The starting design is a 67-residue minibinder whose three helices sit against a helix and the neighbouring strands of its target, an ArsR family transcriptional regulator from a Candidatus Bathyarchaeota archaeon.

Target sequence: MSIRSMWKTSNMKDIIIELLRRKKTMKDSELLKAIKMMYKDVSSREINKALMSLELNGLIRVSRMKKTTRNIEFVSSL

Starting design: MEEEEELSLENGEELSEPMLRRAARILANAAGSSPKARQALINVMPYASDDSWDRFWDLVDEIRAAQ

Predicted complex (target, then binder):
């Protein structure tokens, strides 16, 4: 079992949470790279959509590290 | 008159500064924002240009810091 090309936005949210539970925090570039290595067909826009949804629901927190680099932190409210 | 609830992409997937600031306020005050406003944000911002996306997050940080 290697690369999955069948994913949905709701599924992407679960994938993001799984990664962040282990590391608590990741740079946005690290997260995008990790997901794209696992799912070759996923676009940055779809990942960003899932990130936005998670941020709005309070499950993650996005904060600036540098002008173009952001930190994504898991908020353990569940 | 100015019931501008819906965000939209414009010329070349750009958002104006006022629109970006409105989007950032929705996220910074997510608990007080309507489900419709939050969904519109999800449908628009991820598809914006990289510059708009970066500016959006800068504005979110700015608004959160002012609170």
């Amino acid at each position: 079992m290697s690369i999955r090309s069948m994913w949905k936005t709701s599924n992407m949210k679960d994938i993001i949470i799984e990664l962040l539970r282990r590391k608590k925090t990741m740079k946005d570039s690290e997260l995008l790279k990790a997901i794209k290595m696992m799912y070759k067909d996923v676009s940055s826009r779809e990942i960003n959509k899932a990130l936005m949804s998670l941020e709005l629901n309070g499950l993650i927190r996005v904060s600036r590290m540098k002008k173009t680099t952001r930190n994504i932190e898991f908020v353990s409210s569940l | 008159m100015e019931e501008e609830e819906e965000l939209s992409l414009e010329n070349g997937e750009e958002l104006s500064e006022p629109m970006l600031r409105r989007a950032a306020r929705i996220l910074a005050n997510a608990a007080g924002s309507s489900p419709k406003a939050r969904q519109a944000l999800i449908n628009v911002m991820p598809y914006a240009s990289d510059d708009s996306w970066d500016r959006f997050w800068d504005l979110v940080d700015e608004i959160r810091a002012a609170q």

Every structure and binding outcome here is a computer prediction, not a measurement.

Binder L27 in helix 1, L41 and M45 in helix 2, and W53 and F56 in helix 3 gather around M52 on the target helix. The nearby target L56 meets binder L27, A30, R38, L41 and I42, while binder W57 lies against target E55, V62 and R70. Salt bridges flank this patch, pairing binder E13, D54, D58 and R64 with target R45, R70, R64 and E55, respectively. Note that each chain has its own R64.

Each mutant is made from, and compared with, the best design so far, called the reference. At first, that is the starting design.

Would A48L and F56L leave the binder gripping the target any differently from the reference?

Result: Yes, far more weakly in the prediction. In the reference, binder loop residue A48 grazes target R45, and binder F56 rests on target M52. The mutant cannot be placed reliably, so its contacts are unknown. A smaller side chain may leave a gap beside M52, but the two mutations cannot be judged separately.

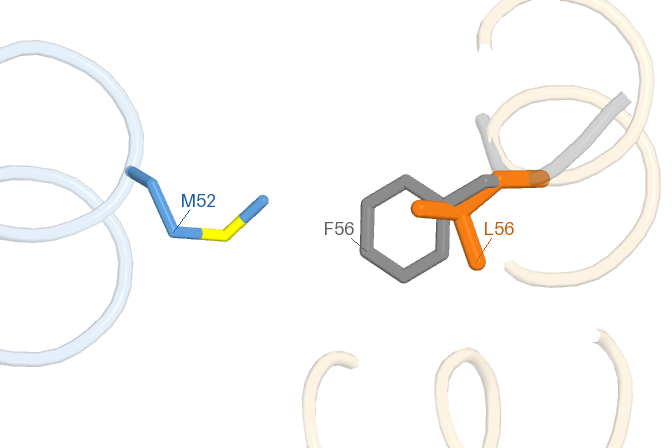
F56L beside target M52, with the mutant laid onto the reference pose, the old side chain in gray, the new one in orange and the target residue in blue. Throughout, dashed lines are the polar contacts of just the one model drawn; the text follows the consensus of the predictions, so the two can differ.

True or false: L27H with D58A strengthens binding to the target.

Result: False; predicted binding gets weaker. Binder H27 keeps the leucine's contacts with target M52, E55 and L56 and adds a hydrogen bond to E55, but binder A58 gives up the salt bridge to target R64. Binder W57 gains contacts while helix 2 sheds some. The lost charge, or a polar ring in a greasy patch, may outweigh the gains.

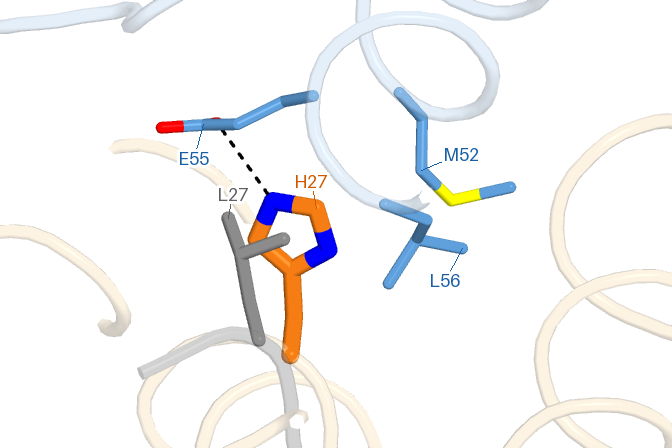
L27H with target M52, E55 and L56.

Will E13F, Y47Q and F56Y let the binder engage the target more strongly?

Result: No, far less strongly, as modelled. In the reference, binder E13 in a loop and Y47 in helix 2 both hold target R45, and binder F56 meets target M52. The mutant has no dependable pose. Phenylalanine cannot form a salt bridge, and tyrosine adds a hydroxyl to a nonpolar contact; either could contribute.

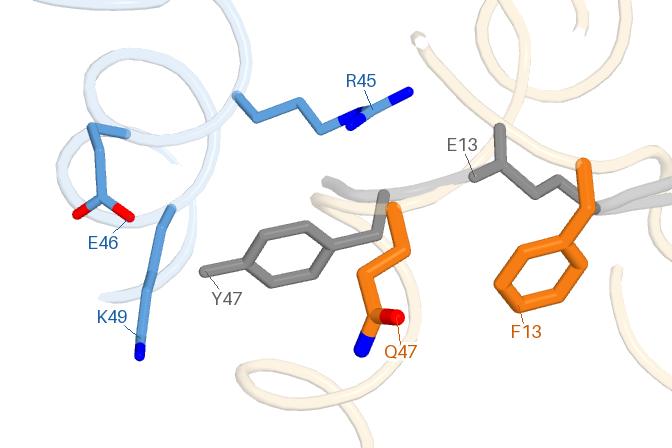
Y47Q and E13F near target R45, E46 and K49.

Would W53N and R64Y, both in helix 3, make any difference to binding?

Result: Yes, it is predicted to be far weaker. The mutations remove the binder ring that covers target N48 and M52 and the charge that pairs with target E55. No trustworthy arrangement emerges for the mutant, and either loss could be responsible.

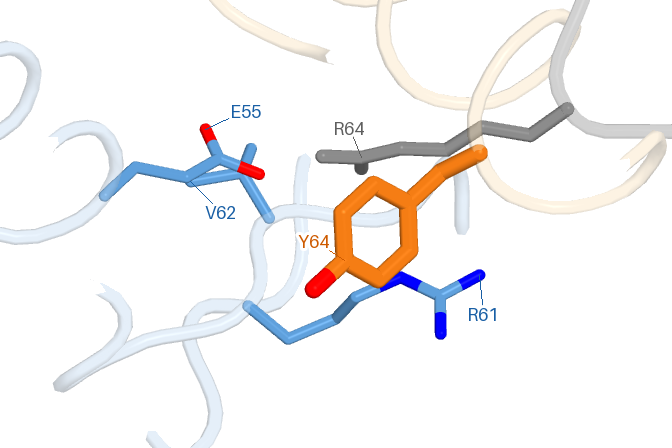
Binder mutation R64Y with target E55, R61 and V62.

True or false: A30P with Y47E tightens the binder's hold.

Result: True, computed binding improves, and this mutant becomes the reference. Binder loop residue P30 touches target L56 as alanine does, while binder E47 gives up the tyrosine's contacts with target R45. Elsewhere, a few contacts go, but binder W53 reaches target K49, and binder W57 gains target L51 and a hydrogen bond to target N48. A stiffer loop or better seated tryptophans may explain the gain, though neither mutation is tested alone.

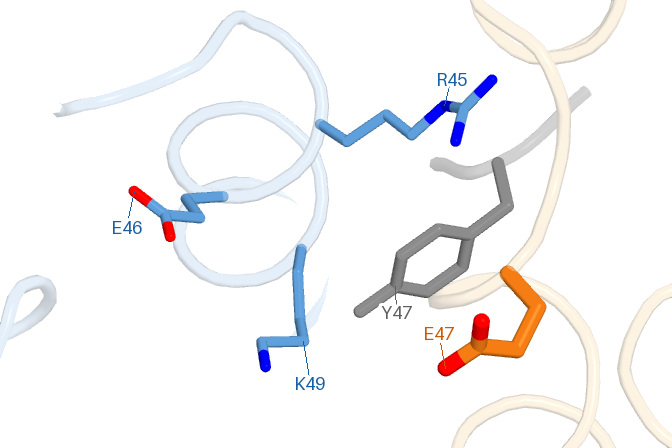
Y47E near target R45, E46 and K49.

Will A48V and D58P give the binder a stronger grip?

Result: No, the predicted grip is far weaker. Binder position 48 keeps its backbone hydrogen bond to target R45. Binder D58, however, bridges to target R64 and R70 in the reference, and proline only brushes that R64. Proline both removes the charge and tends to disrupt helices, making it the likelier cause.

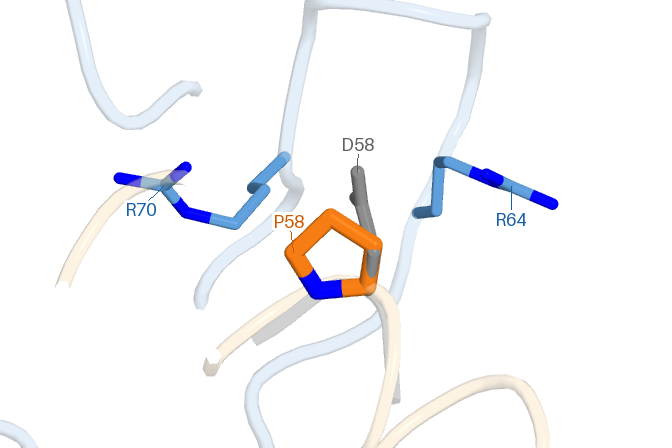
D58P with target R64 and R70.

Would D54W and F56L change how well the binder holds the target?

Result: Yes, modelled binding is far weaker, with no reliable pose. In the reference, binder D54 holds target R70 through a salt bridge and a backbone hydrogen bond. Tryptophan replaces that small acid with uncharged bulk, while F56L again takes an aromatic ring away from target M52. Both may hurt.

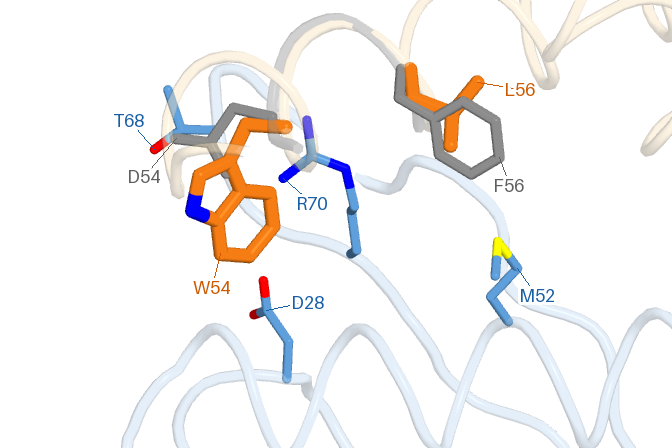
D54W and F56L laid onto the reference pose, with target D28, M52, T68 and R70.

True or false: R38F, D54E and D58W together strengthen binding.

Result: False; binding is expected to weaken. Binder F38 still meets target L56, though binder P30 and I42 lose it. Binder E54 hardly reaches target R70, and binder W58 leans on target R64 without the former salt bridges. Glutamate keeps the charge of aspartate, so its poor contact hints that length matters too, although the other mutations could be displacing it.

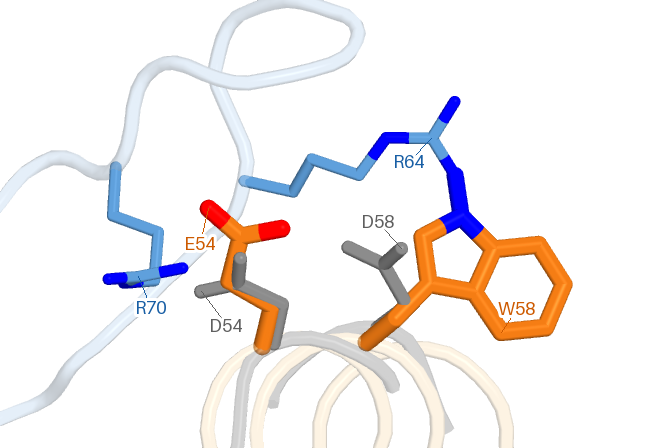
D58W and D54E with target R64 and R70.

Will L41W and D54R help the binder engage the target more firmly?

Result: No, far less firmly, by prediction. The mutant finds no convincing position, so the reference must supply the clues. Binder L41 fits against target M52 and L56, where tryptophan may be too large, and D54R puts a positive charge opposite the positive target R70.

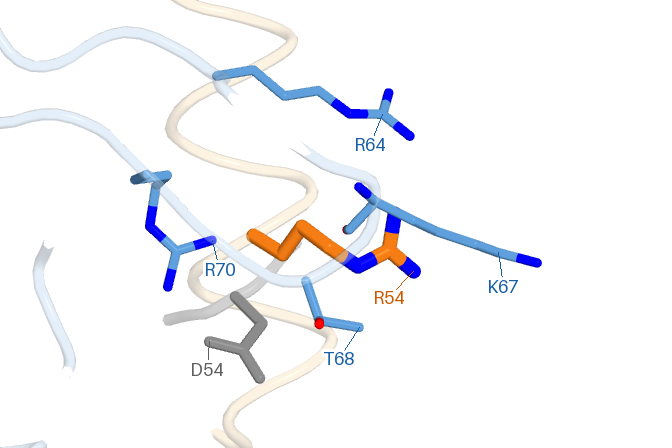
D54R near target R64, K67, T68 and R70.

Would M45I, P46I and W57G leave binding any different from that of the reference?

Result: Yes, it is computed to be far weaker, and the pose is uncertain. In the reference, binder M45 and P46 rest on target M52 and K49, respectively. Binder W57 spans target L51, M52, V62 and R70 and hydrogen bonds to target N48. Glycine removes that whole side chain, a plausible main cause, though the two isoleucines in helix 2 may add to it.

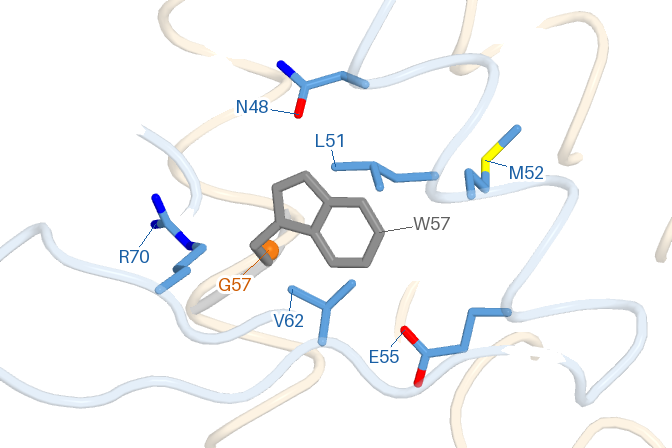
W57G laid onto the reference pose, with target N48, L51, M52, E55, V62 and R70.

True or false: I42V, W53R and D58E improve binding to the target.

Result: False; predicted binding gets much weaker. Binder residue 42 shifts from target L56 to M52 and S53. Binder R53 only skims target N48 and R70, where tryptophan covers N48, K49 and M52, and binder E58 fails to keep the aspartate's salt bridges. Binder W57 also loses target N48, L51 and M52, suggesting that helix 3 sits less snugly.

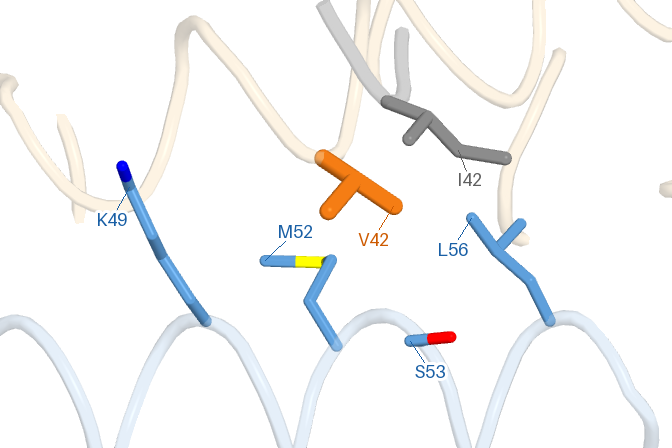
I42V with target K49, M52, S53 and L56.

Will M45V and D50Y let the binder hold on more strongly?

Result: No, less strongly in the model. Binder V45 still touches target M52, while Y50 in binder helix 3 loses the aspartate's faint contact with target S44 and R45. Binder L27 also leaves M52, and binder W57 drops its hydrogen bond to target N48. Helix 2 gains some contacts, but the shorter, branched valine may disturb the fit around M52.

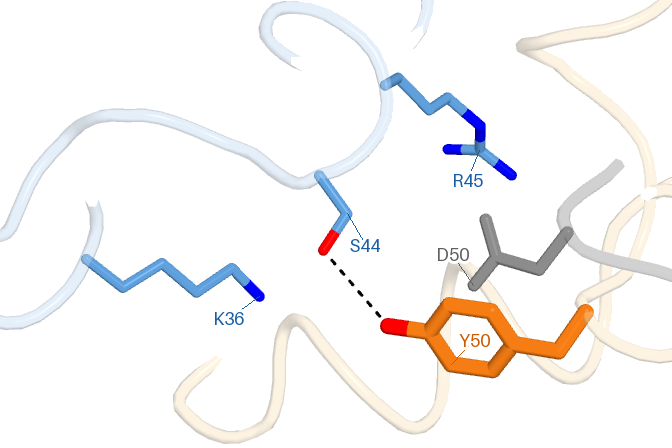
D50Y near target K36, S44 and R45.

Would D54W, F56M and D58S alter the strength of binding?

Result: Yes, it falls steeply in the prediction. This mutant removes the helix 3 acids that pair with target R64 and R70, along with the ring against target M52. With no credible pose to inspect, the effects of lost charge and altered packing cannot be separated.

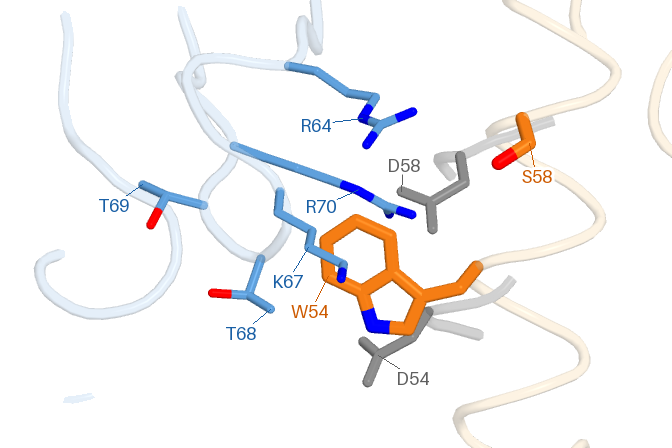
D54W and D58S with target R64, K67, T68, T69 and R70.

True or false: E5R with P46A strengthens binding.

Result: True, modelled binding improves, and both mutations join the reference. Binder loop position 5 has no lasting target contact before or after. In helix 2, proline rests on target K49, whereas alanine only grazes target R45 and K49. Binder I42 gains target M52, and binder P30 loses target L56. Alanine may let the helix settle more comfortably, but the contacts do not reveal which mutation helps.

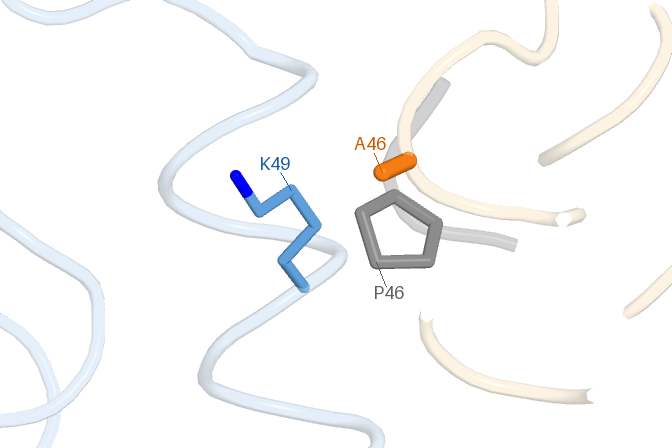
P46A beside target K49.

Will M1S, E2D and N43R let the binder engage the target more strongly?

Result: Yes, more strongly by prediction, and this mutant is the new reference. Binder positions 1 and 2 lie in the opening loop and 43 in helix 2, and none makes steady contact with the target in either design. The contacts do not explain the gain.

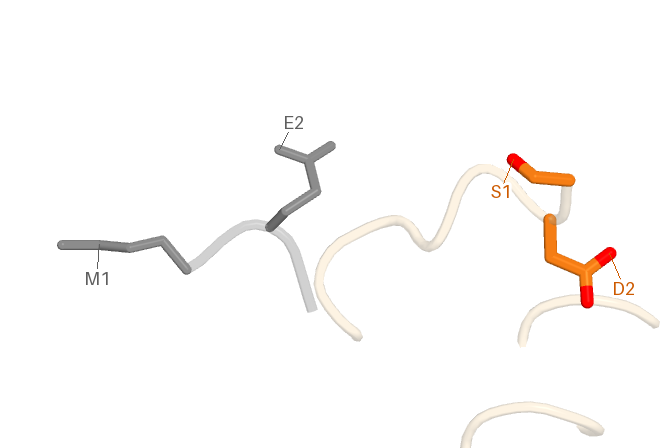
M1S and E2D, with the earlier binder laid onto the mutant's pose and no target residue near enough to draw.

Would E10A and E14Q make the binder bind any differently?

Result: No, predicted binding is essentially the same, and the reference stays. Neither binder loop position holds the target before or after. Binder E47 gains a salt bridge to target R45, a reminder that an added contact need not bring an overall benefit.

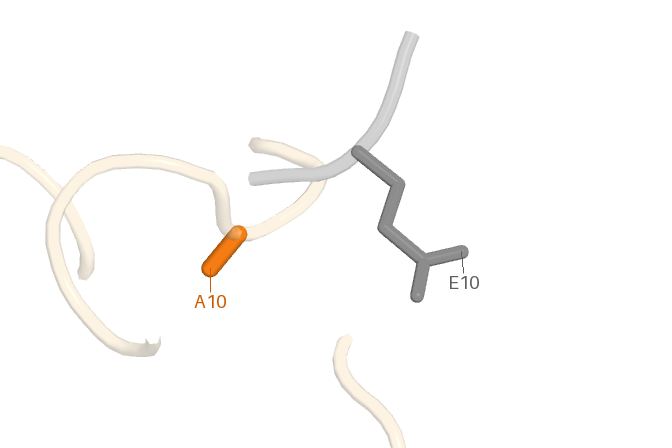
E10A, with the earlier binder laid onto the mutant's pose and no target residue within drawing range.

True or false: I42L with W53Q makes binding stronger.

Result: False; computed binding is far weaker. Binder L42 keeps target M52 and L56 and adds S53. Binder Q53 hydrogen bonds to target N48 but lacks the tryptophan's reach to target K49 and M52, and binder L41 and W57 lose contacts too. The likely lesson is that a hydrogen bond cannot replace a broad ring here.

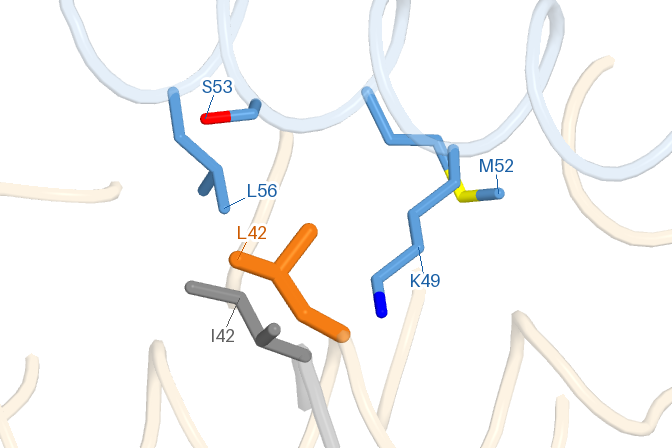
I42L with target K49, M52, S53 and L56.

Will R38M and L41V, both in helix 2, tighten the binder's grip?

Result: No, the grip is predicted to loosen greatly. Binder M38 stays on target L56 but loses the arginine's hydrogen bond to target N57. Binder V41 scarcely reaches target M52, whereas leucine lies against both M52 and L56. Valine is probably too short, although the lost hydrogen bond may also count.

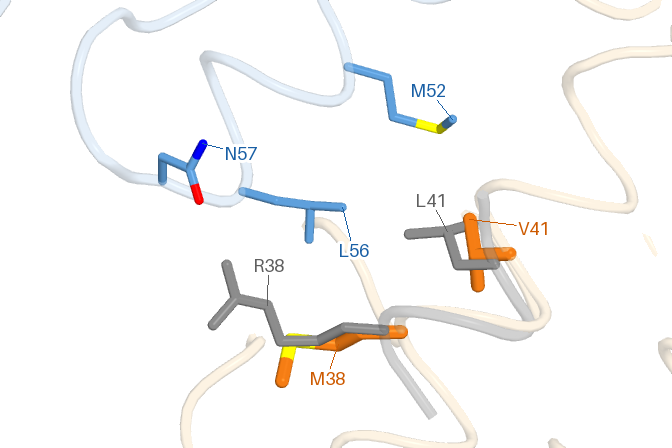
R38M and L41V with target M52, L56 and N57.

Would E3L, G32T and I42E leave the binder holding the target any differently?

Result: No, essentially no differently in the model, so these mutations are not kept. Binder loop positions 3 and 32 stay off the interface, and binder E42 keeps target M52 while losing L56. Binder E47 gains a salt bridge to target R45 as binder A46 leaves target K49. Position 42 seems tolerant, which points toward the accompanying mutations as the trouble in the I42V and I42L mutants.

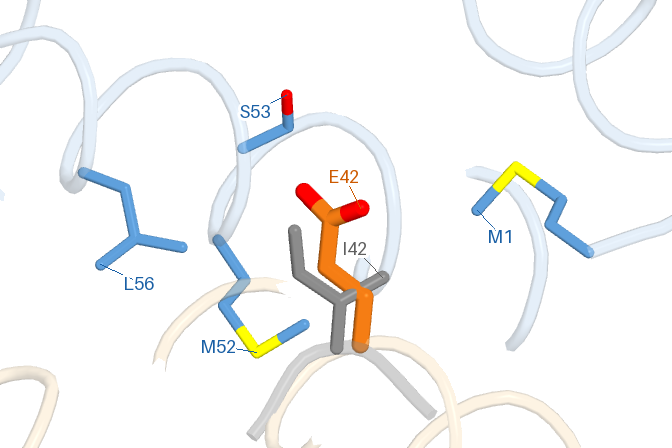
I42E with target M1, M52, S53 and L56.

The best design overall carries M1S, E2D, E5R, A30P, N43R, P46A and Y47E. It is predicted to bind far better than the starting design, and its interface is modelled with confidence.

Final design: SDEERELSLENGEELSEPMLRRAARILANPAGSSPKARQALIRVMAEASDDSWDRFWDLVDEIRAAQ

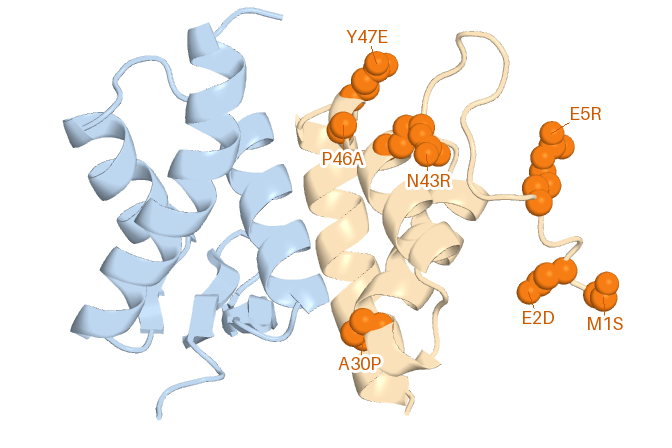
The whole final complex, with the target in pale blue, the binder in pale orange and side chains that differ from the start as orange spheres.

For this target, the predictions favor a close hydrophobic fit around target M52 and L56. Binder L27, L41 and M45 supply aliphatic side chains, and W53, F56 and W57 supply large aromatic rings, with W57 also hydrogen bonding to target N48. Around that centre they favor short acids at binder 54 and 58, facing target R70 and R64, and arginines at binder 38 and 64, facing target N57 and E55. Binder D61, never mutated, hydrogen bonds to the backbone of target R64.

Because the mutations come in groups, these preferences are inferences. The predictions argue against shrinking the central rings or making them polar, resizing binder L41, removing or lengthening those two acids, and putting proline or glycine in the contact face of helix 3. They favor keeping that centre intact and exploring the rim and the positions beyond it, where all the retained mutations lie.